Scientist: The target is the ribonuclease P protein component from Nitrosomonas: MFFIFRFAEIQSLPKNCRLHKASEFSAIINSKCQISGDLLQIYTKPNGLGYARLGLIVSKKFERHATRRNRIKRILRETFRRKRGRDKIKEMDWLIRLRRPMIKSESKGLVTEMQLIMLELSDVTINN

The starting nanobody, numbered sequentially along the chain, is: EVQLVESGGGLVQAGGSLRLSCVASGIDLGRRFLAWYRQPPGNERDWVATISPRHALYADSVKGRFTVSRDNAKNTLYLQMNSLEPEDTATYYCWDSSERIWGQGTLVTVSS

Here is the predicted structure of the unmutated complex.
């Protein structure tokens, strides 16, 4: 089900569009639909819900400061929010994991990498 | 021993076109995320474009004017630059995110 407000009109990611349960994370991690980039490892799995959901993993191992982890999560959520109304990511659960420490100047690279990996994963899932 | 070598820079008048090349050795470009960056005189490097196996993304300032592509047989990344503006004046670098290496750069000067 698609409502017009799901595309570009939502100001924040609704809570029902977030993954919460460990079993949901495990199911996506075990999926074959994953790509590792420089900063991110991204997993996806069809969900059958008519809208996209997002889980984020920013480990203390890679960023010790909670405020900086929250900044990284905010960047990833905003990027996802702008994309989730598009055909290429709908009906998918997405798990995005930071895979190494990053510095602030890498924020544009983080967004670009996320966008390209999601596009590549959407193509594989749709075509298969 | 991985190398990236840019070429094709030069002086061009505003409204003109150039094609930059980035030849790679020691790596296979076809499965990689590759990028073009540029460094205007006296400024930091800015992202220009990134290509993945099947997709490309561009900075807003170059959308519609620049096209990134690759030729896997020649192991070469390209940047086609059309409708050049003086603000496009910079040293252009290619970047491989997997090896985290830069090329040496090629200078593009756009005169009014």
């Amino acid at each position: 089900m698609f409502f017009i407000f799901r595309f570009a009109e939502i100001q924040s990611l609704p809570k029902n569009c977030r993954l919460h349960k460990a079993s949901e994370f495990s199911a996506i991690i075990n999926s074959k639909c994953q790509i590792s980039g420089d900063l991110l490892q991204i997993y996806t799995k069809p969900n059958g819900l008519g809208y996209a959901r997002l889980g984020l993993i920013v480990s203390k191992k890679f960023e010790r400061h909670a405020t900086r982890r929250n900044r990284i999560k905010r960047i990833l959520r905003e990027t996802f929010r702008r994309k989730r109304g598009r055909d290429k990511i709908k009906e998918m659960d997405w798990l995005i994991r930071l895979r190494r420490p990053m510095i602030k100047s890498e924020s544009k690279g983080l967004v670009t990498e996320m966008q390209l990996i999601m596009l590549e994963l959407s193509d594989v899932t749709i075509n298969n | 021993e991985v190398q990236l070598v840019e070429s094709g820079g030069g002086l061009v008048q505003a409204g003109g076109s150039l094609r930059l090349s980035c030849v790679a050795s020691g790596i296979d470009l076809g499965r990689r995320f590759l990028a073009w960056y540029r460094q205007p005189p006296g400024n930091e490097r800015d992202w220009v474009a990134t290509i993945s196996p099947r997709h490309a993304l561009y900075a807003d300032s170059v959308k519609g004017r620049f096209t990134v592509s690759r030729d896997n047989a020649k192991n070469t990344l390209y940047l086609q630059m059309n409708s050049l503006e003086p603000e496009d004046t910079a040293t252009y670098y290619c970047w491989d995110s997997s090896e985290r290496i830069w090329g040496q750069g090629t200078l593009v000067t756009v005169s009014s």

Colleague: All the structures and binding effects we discuss are computed predictions, not measurements.

Scientist: The binder's Leu57, in CDR2, rests against the target's Thr112, Gln115 and Leu116. Is L57W harmful or helpful?

Colleague: Harmful, apparently. Predicted binding falls, and the candidate has no reliable pose. Tryptophan may be too bulky for this patch of target helix.

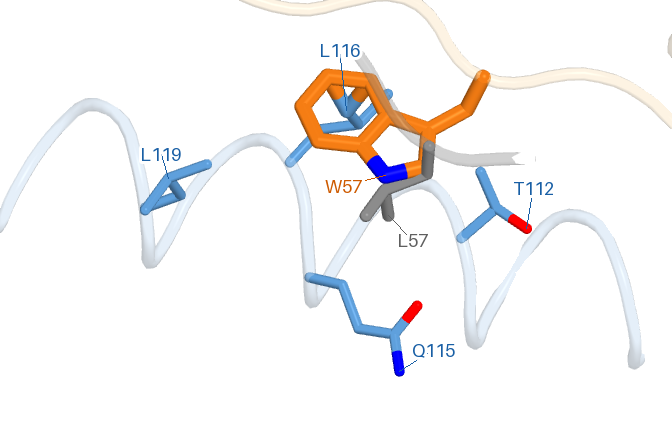
L57W beside the target's Thr112, Gln115, Leu116 and Leu119, with the old side chain gray, the new one orange and target residues blue. In every panel, a dashed line is a polar contact in that particular model; some don't hold up in repeat predictions, and the text doesn't count them.

Scientist: Next door, the binder's Ala56 only grazes the target's Leu116. What does A56Y do to affinity?

Colleague: Lowers it, as modelled. The placement becomes uncertain, and so faint an original contact doesn't explain why. We keep the starting design.

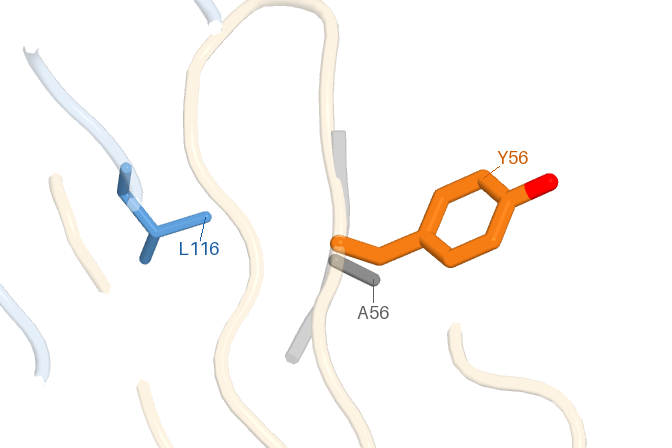
A56Y near the target's Leu116.

Scientist: The binder's Ser52 lies against the target's Leu116 and hydrogen-bonds to its Glu120, while Ser97 in CDR3 brushes the target's Asp38. True or false: S52L+A56M+S97G would cost some binding.

Colleague: True, predicted binding drops, with no dependable pose. Larger side chains at 52 and 56 might crowd CDR2, but the changes can't be judged separately.

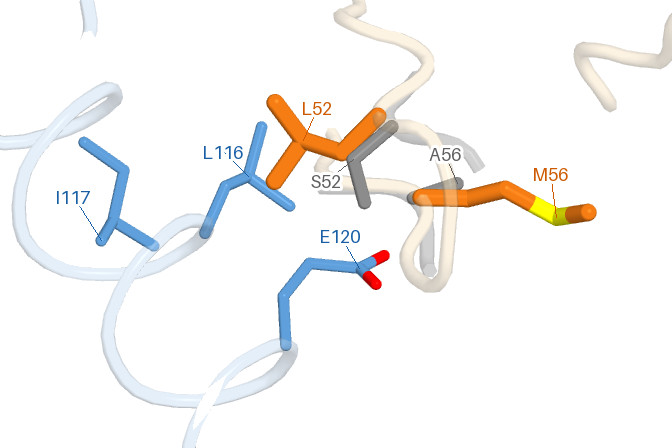
S52L and A56M laid onto the earlier pose, near the target's Leu116, Ile117 and Glu120.

Scientist: R32K+S52G+S97Q changes both serines differently, along with CDR1's Arg32, which has no lasting target contact. Does binding survive intact?

Colleague: Yes, and it is predicted to improve, making this the running best. The binder's Gln97 hydrogen-bonds to the target's Glu113, and Ser98 settles against the target's Asp38. Lys32 makes no steady contact, Gly52 gives up serine's hydrogen bond, and the binder's Arg100 loses a salt bridge to Asp38. Glutamine's longer reach may help, though no change is isolated.

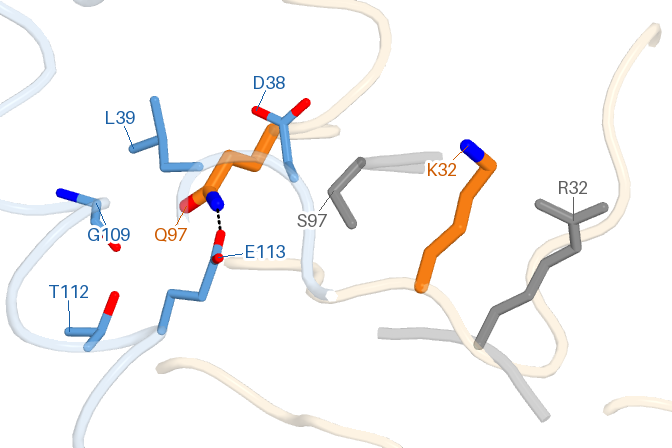
S97Q and R32K, with the target's Asp38, Gly109, Thr112 and Glu113.

Scientist: The binder's Arg54 holds the target's Glu120 through a salt bridge and hydrogen bonds, and touches its Asp123. Gly52 and Ala56 both skim the target's Leu116. Would G52K+R54H+A56E tighten or loosen the grip?

Colleague: Loosen it greatly, the predictions say, leaving no clear pose. Histidine is shorter than arginine and mostly uncharged, so it probably serves this acidic patch poorly. The new charges at 52 and 56 could also contribute.

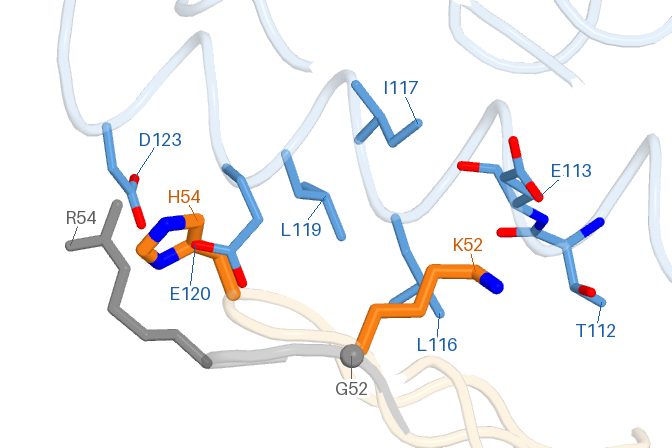
R54H and G52K laid onto the earlier pose, near the target's Leu116, Glu120 and Asp123.

Scientist: The binder's Pro53 touches the target's Glu120, and Ser98 its Asp38. The binder's Arg100 pairs with the target's Glu106, though it sits near the target's own Arg100. Should P53T+S98D+R100S be avoided?

Colleague: Yes, expected binding drops sharply and the pose is unresolved. Plausibly, an aspartate beside Asp38 is repelled, and losing the salt bridge outweighs any relief from separating the arginines.

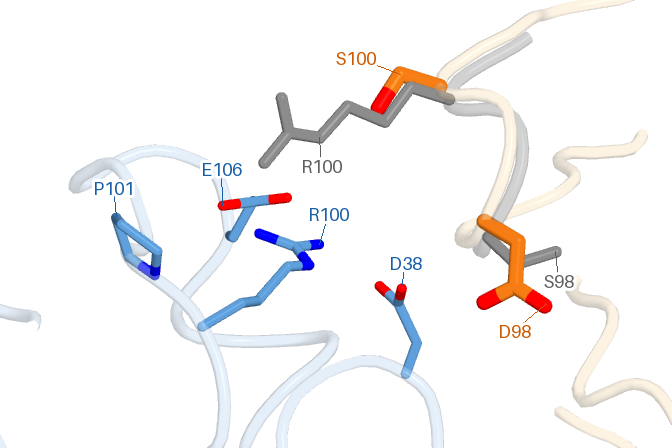
R100S and S98D laid onto the earlier pose, with the target's Asp38, Arg100 and Glu106.

Scientist: S98G alone removes the binder side chain resting on the target's Asp38. Harmful or helpful?

Colleague: Very helpful, apparently, and this large predicted gain gives a new running best. Gly98 forms backbone hydrogen bonds with the target's Asp38 and Arg100. The binder's Gln97 also bonds through its backbone to that arginine, and the binder's Arg100 bonds to the backbone of the target's Pro101. Glycine's small size and flexibility likely let CDR3 fit closer.

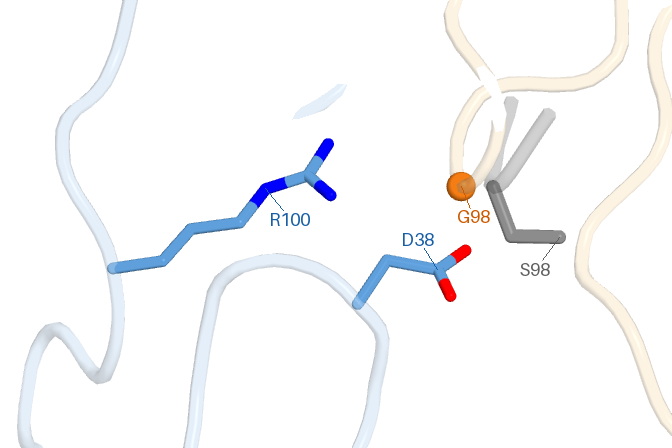
S98G beside the target's Asp38 and Arg100.

Scientist: T50V+R54N+G98D replaces that glycine, the arginine paired with the target's Glu120, and the binder's Thr50, which lies on the target's Thr112 and Leu116. What happens to affinity?

Colleague: It falls steeply in the prediction, with no trustworthy pose. Asparagine cannot form a salt bridge, and aspartate again brings negative charge toward the target's Asp38. Valine's own effect is hidden.

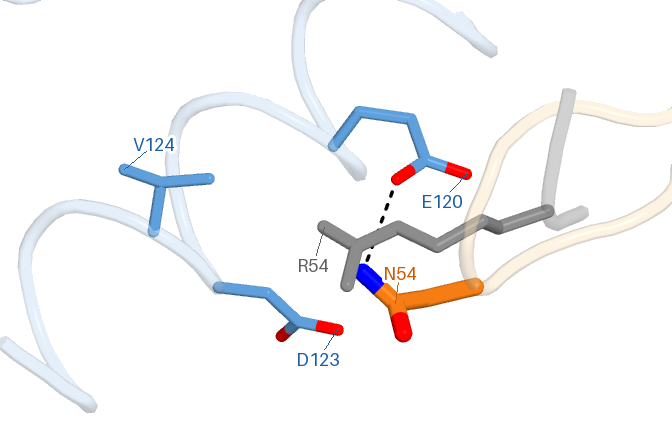
R54N with the target's Glu120, Asp123 and Val124.

Scientist: In CDR1, the binder's Phe33 covers the target's Gly37, Glu113, Leu116 and Ile117. Gly52 just reaches that leucine, and Gly98 makes its backbone bonds. True or false: F33L+G52D+G98L would cost binding.

Colleague: True, much of the predicted binding goes, along with a definite pose. Leucine may cover less of the hydrophobic patch than the ring does, and both glycine sites may lack room for the newcomers.

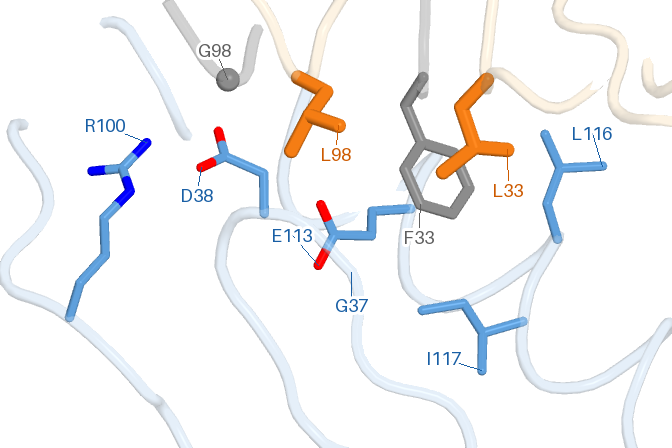
F33L and G98L, with the target's Gly37, Asp38, Arg100, Leu116 and Ile117.

Scientist: The binder's Pro53 now only brushes the target's Glu120, while Arg54 and Arg100 form salt bridges to the target's Glu120 and Glu106. Does binding survive P53R+R54Y+R100Q intact?

Colleague: No, it is predicted to weaken severely, and no convincing pose emerges. Both charged partners become neutral, and an arginine at 53 seemingly can't compensate.

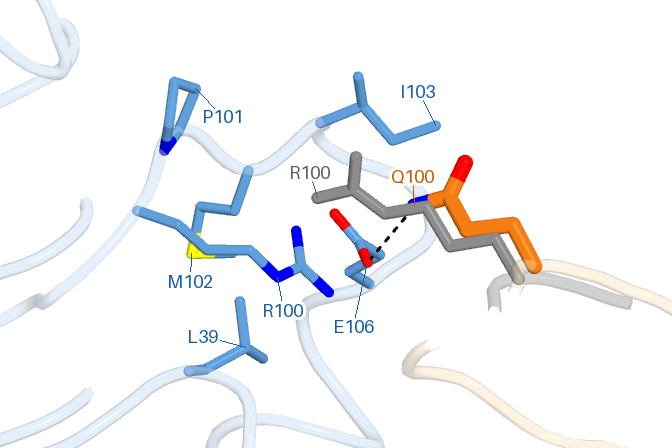
R100Q near the target's Arg100, Pro101 and Glu106.

Scientist: L57Y+G98Y+R100Y puts tyrosines where the binder meets the target's Leu116, Asp38 and Glu106, respectively. Would that tighten or loosen the grip?

Colleague: Loosen it considerably, as computed, with the placement in doubt. A ring at 57 recalls the tryptophan candidate, one at 98 could obstruct the backbone bonds, and one at 100 lacks the positive charge.

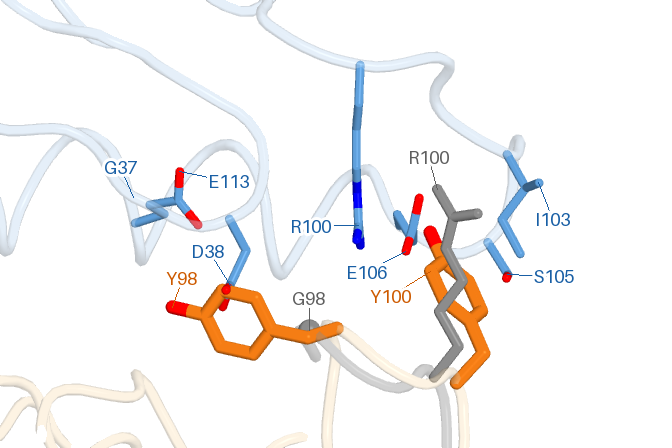
G98Y and R100Y laid onto the earlier pose, near the target's Asp38, Arg100 and Glu106.

Scientist: The binder's His55 lies against the target's Leu119 and Glu120, hydrogen-bonding to that glutamate and to Asp123. Pro53 grazes Glu120, and Gly30 in CDR1 has no steady contact. Should G30R+P53G+H55Y be avoided?

Colleague: No, it boosts predicted binding and becomes the running best. Tyr55 keeps the packing and the bond to Asp123, though not the bond to Glu120. The binder's Arg54 adds a salt bridge to Asp123, while Arg30 and Gly53 contribute little direct contact. A more flexible loop or the larger ring might position Arg54 better, but the credit is shared.

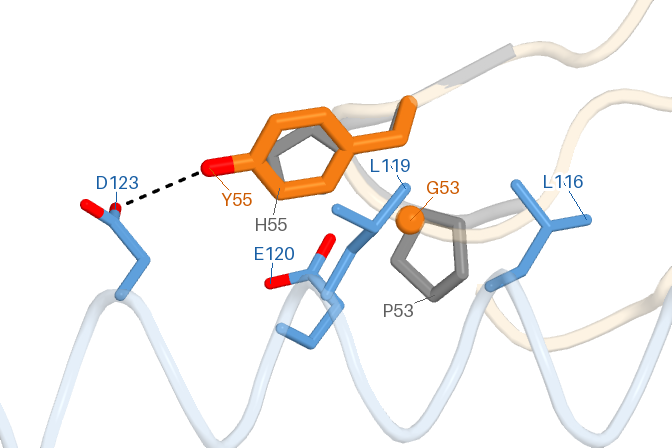
H55Y and P53G with the target's Leu116, Leu119, Glu120 and Asp123.

Scientist: F33Y+G52S+Y55I replaces that tyrosine and alters the binder's Phe33 and Gly52, which both border the target's Leu116. Is it harmful or helpful?

Colleague: Very harmful, apparently: predicted binding collapses and the pose is unclear. Isoleucine cannot hydrogen-bond to the target's Asp123, and a hydroxyl at 33 may suit the hydrophobic patch poorly. Ser52 is a less obvious suspect, since the starting design accommodates it.

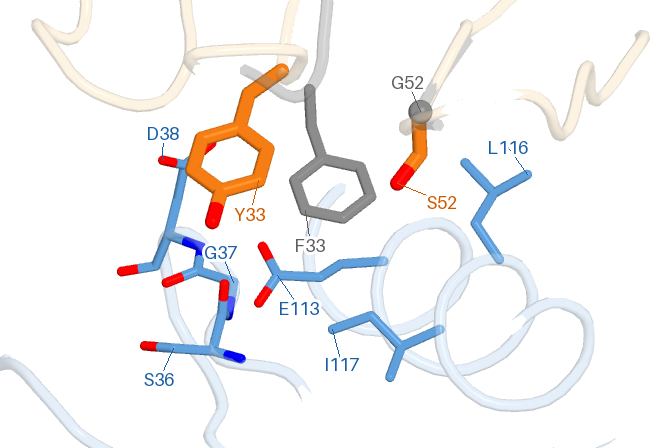
F33Y and G52S laid onto the earlier pose, near the target's Gly37, Glu113, Leu116 and Ile117.

Scientist: The binder's Gly53 skims the target's Glu120, Arg54 bridges its Glu120 and Asp123, and Leu57 rests on its Thr112, Gln115 and Leu116. What does G53D+R54Q+L57Y do to affinity?

Colleague: Lowers it drastically in the model, without a credible pose. The loop loses a positive charge and gains a negative one opposite an acidic surface, which probably hurts, as may the ring at 57.

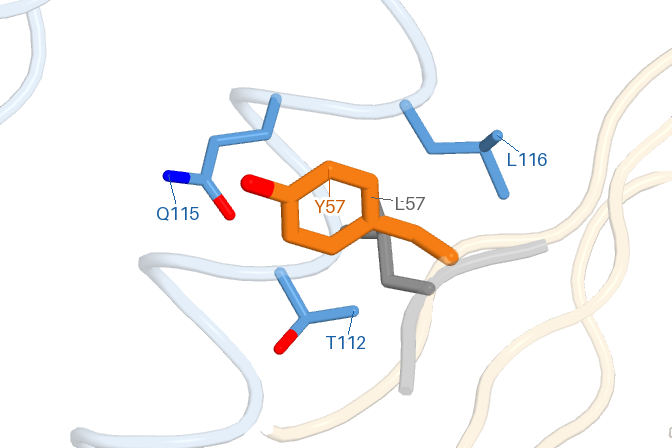
L57Y beside the target's Thr112, Gln115 and Leu116.

Scientist: The binder's Tyr55 leans on the target's Leu119 and Glu120 and bonds to its Asp123. True or false: Y55V alone would cost binding.

Colleague: True, predicted binding declines. Valine touches the target's Leu116 and Leu119, but the bond to Asp123 disappears. The binder's Arg54 also loses its salt bridges and its backbone bond to Glu120. This suggests that a polar ring at 55 supports its neighbor as well.

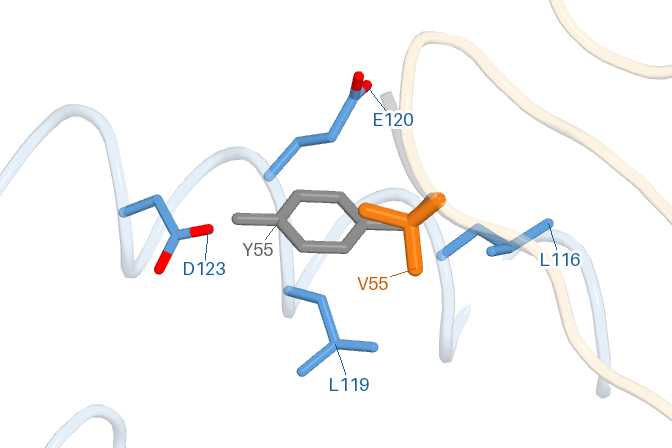
Y55V with the target's Leu116, Leu119, Glu120 and Asp123.

Scientist: The binder's Phe33 still covers the target's Leu116 and Ile117, while Ile51 and Gly53 lightly touch its Leu116 and Glu120, respectively. Does binding survive F33L+I51D+G53R intact?

Colleague: No, the predicted loss is large, and no firm pose is found. Besides removing the ring, this puts a charge at 51, a position that usually faces a nanobody's core, so it might unsettle CDR2.

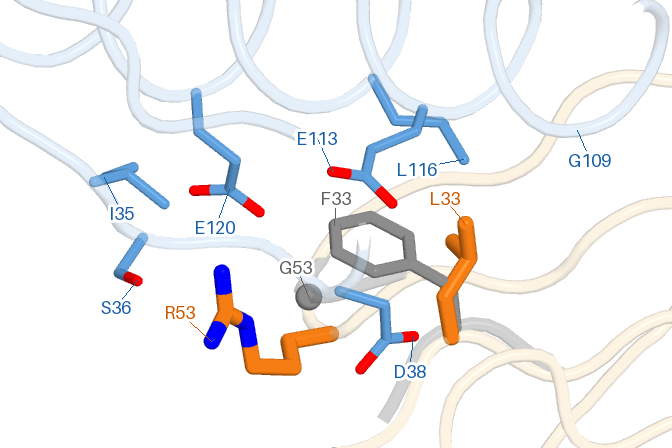
F33L and G53R laid onto the earlier pose, near the target's Glu113, Leu116 and Glu120.

Scientist: The binder's Gln97 touches the target's Gly109, hydrogen-bonds to its Glu113 and makes a backbone bond to its Arg100. Leu29 and Arg31 in CDR1 have no lasting contacts. Would L29I+R31N+Q97H tighten or loosen the grip?

Colleague: Loosen it markedly, by prediction. His97 keeps the backbone bond and touches the target's Asp38 and Gly109, but misses Glu113. The binder's Gly98 loses its bond to the target's Arg100, and Phe33 loses contact with the target's Gly37. Histidine may fit less well, although Ile29 and Asn31, still without steady contacts, could act through loop shape.

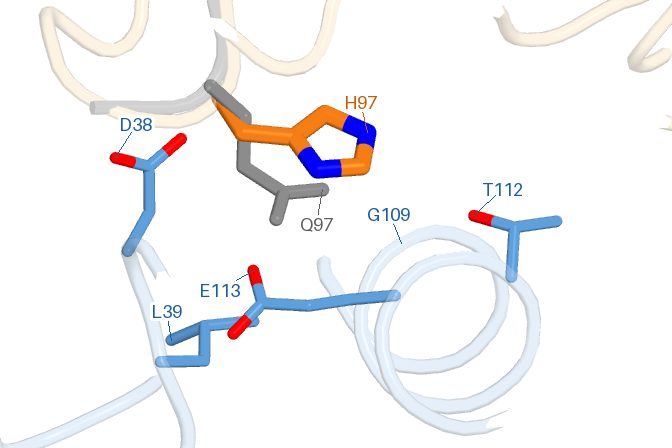
Q97H with the target's Asp38, Gly109, Thr112 and Glu113.

Scientist: The binder's Glu99 lies in CDR3 without a steady target contact. Should E99R be avoided?

Colleague: Not necessarily; it's predicted to be about neutral. Arginine finds no steady partner either, which likely explains why reversing the charge matters so little. The running best keeps Glu99.

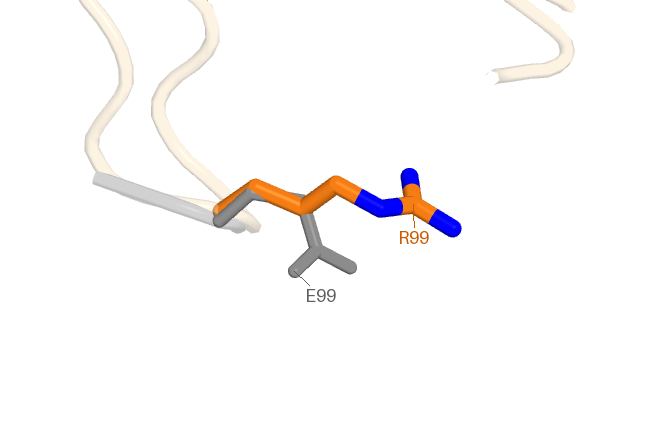
E99R, with no target residue close enough to be drawn.

Scientist: Which design comes out best overall?

Colleague: The one carrying G30R+R32K+S52G+P53G+H55Y+S97Q+S98G. It has a confidently modelled interface and is predicted to bind far better than the start: EVQLVESGGGLVQAGGSLRLSCVASGIDLRRKFLAWYRQPPGNERDWVATIGGRYALYADSVKGRFTVSRDNAKNTLYLQMNSLEPEDTATYYCWDQGERIWGQGTLVTVSS

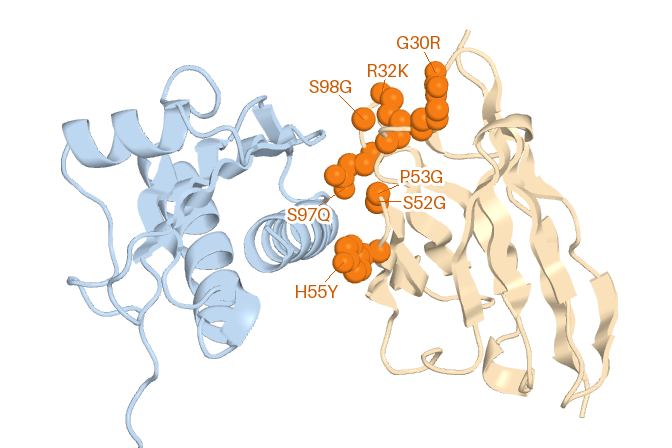
The whole final complex, with the target pale blue, the binder pale orange and side chains that differ from the start as orange spheres.

Scientist: So what does this target want from a binder?

Colleague: The predictions favor covering the target helix around Thr112, Leu116 and Ile117 with the binder's Phe33, Thr50, Leu57 and framework Trp47, the last never varied. Opposite the target's Glu120 and Asp123, they favor a positive Arg54 beside a hydrogen-bonding ring such as Tyr55, with glycines at 52 and 53.

In CDR3, they favor Gln97 reaching the target's Glu113, Gly98 making backbone bonds to its Asp38 and Arg100, and the binder's Arg100 pairing with the target's Glu106. Gly98 is the only gain traced to a single change.

They argue against large rings at 56 or 57 and valine at 55. Less certainly, because the changes come in groups, they also argue against replacing Phe33, removing the charge at 54 or 100, and placing bulky or acidic side chains at 52, 53 or 98.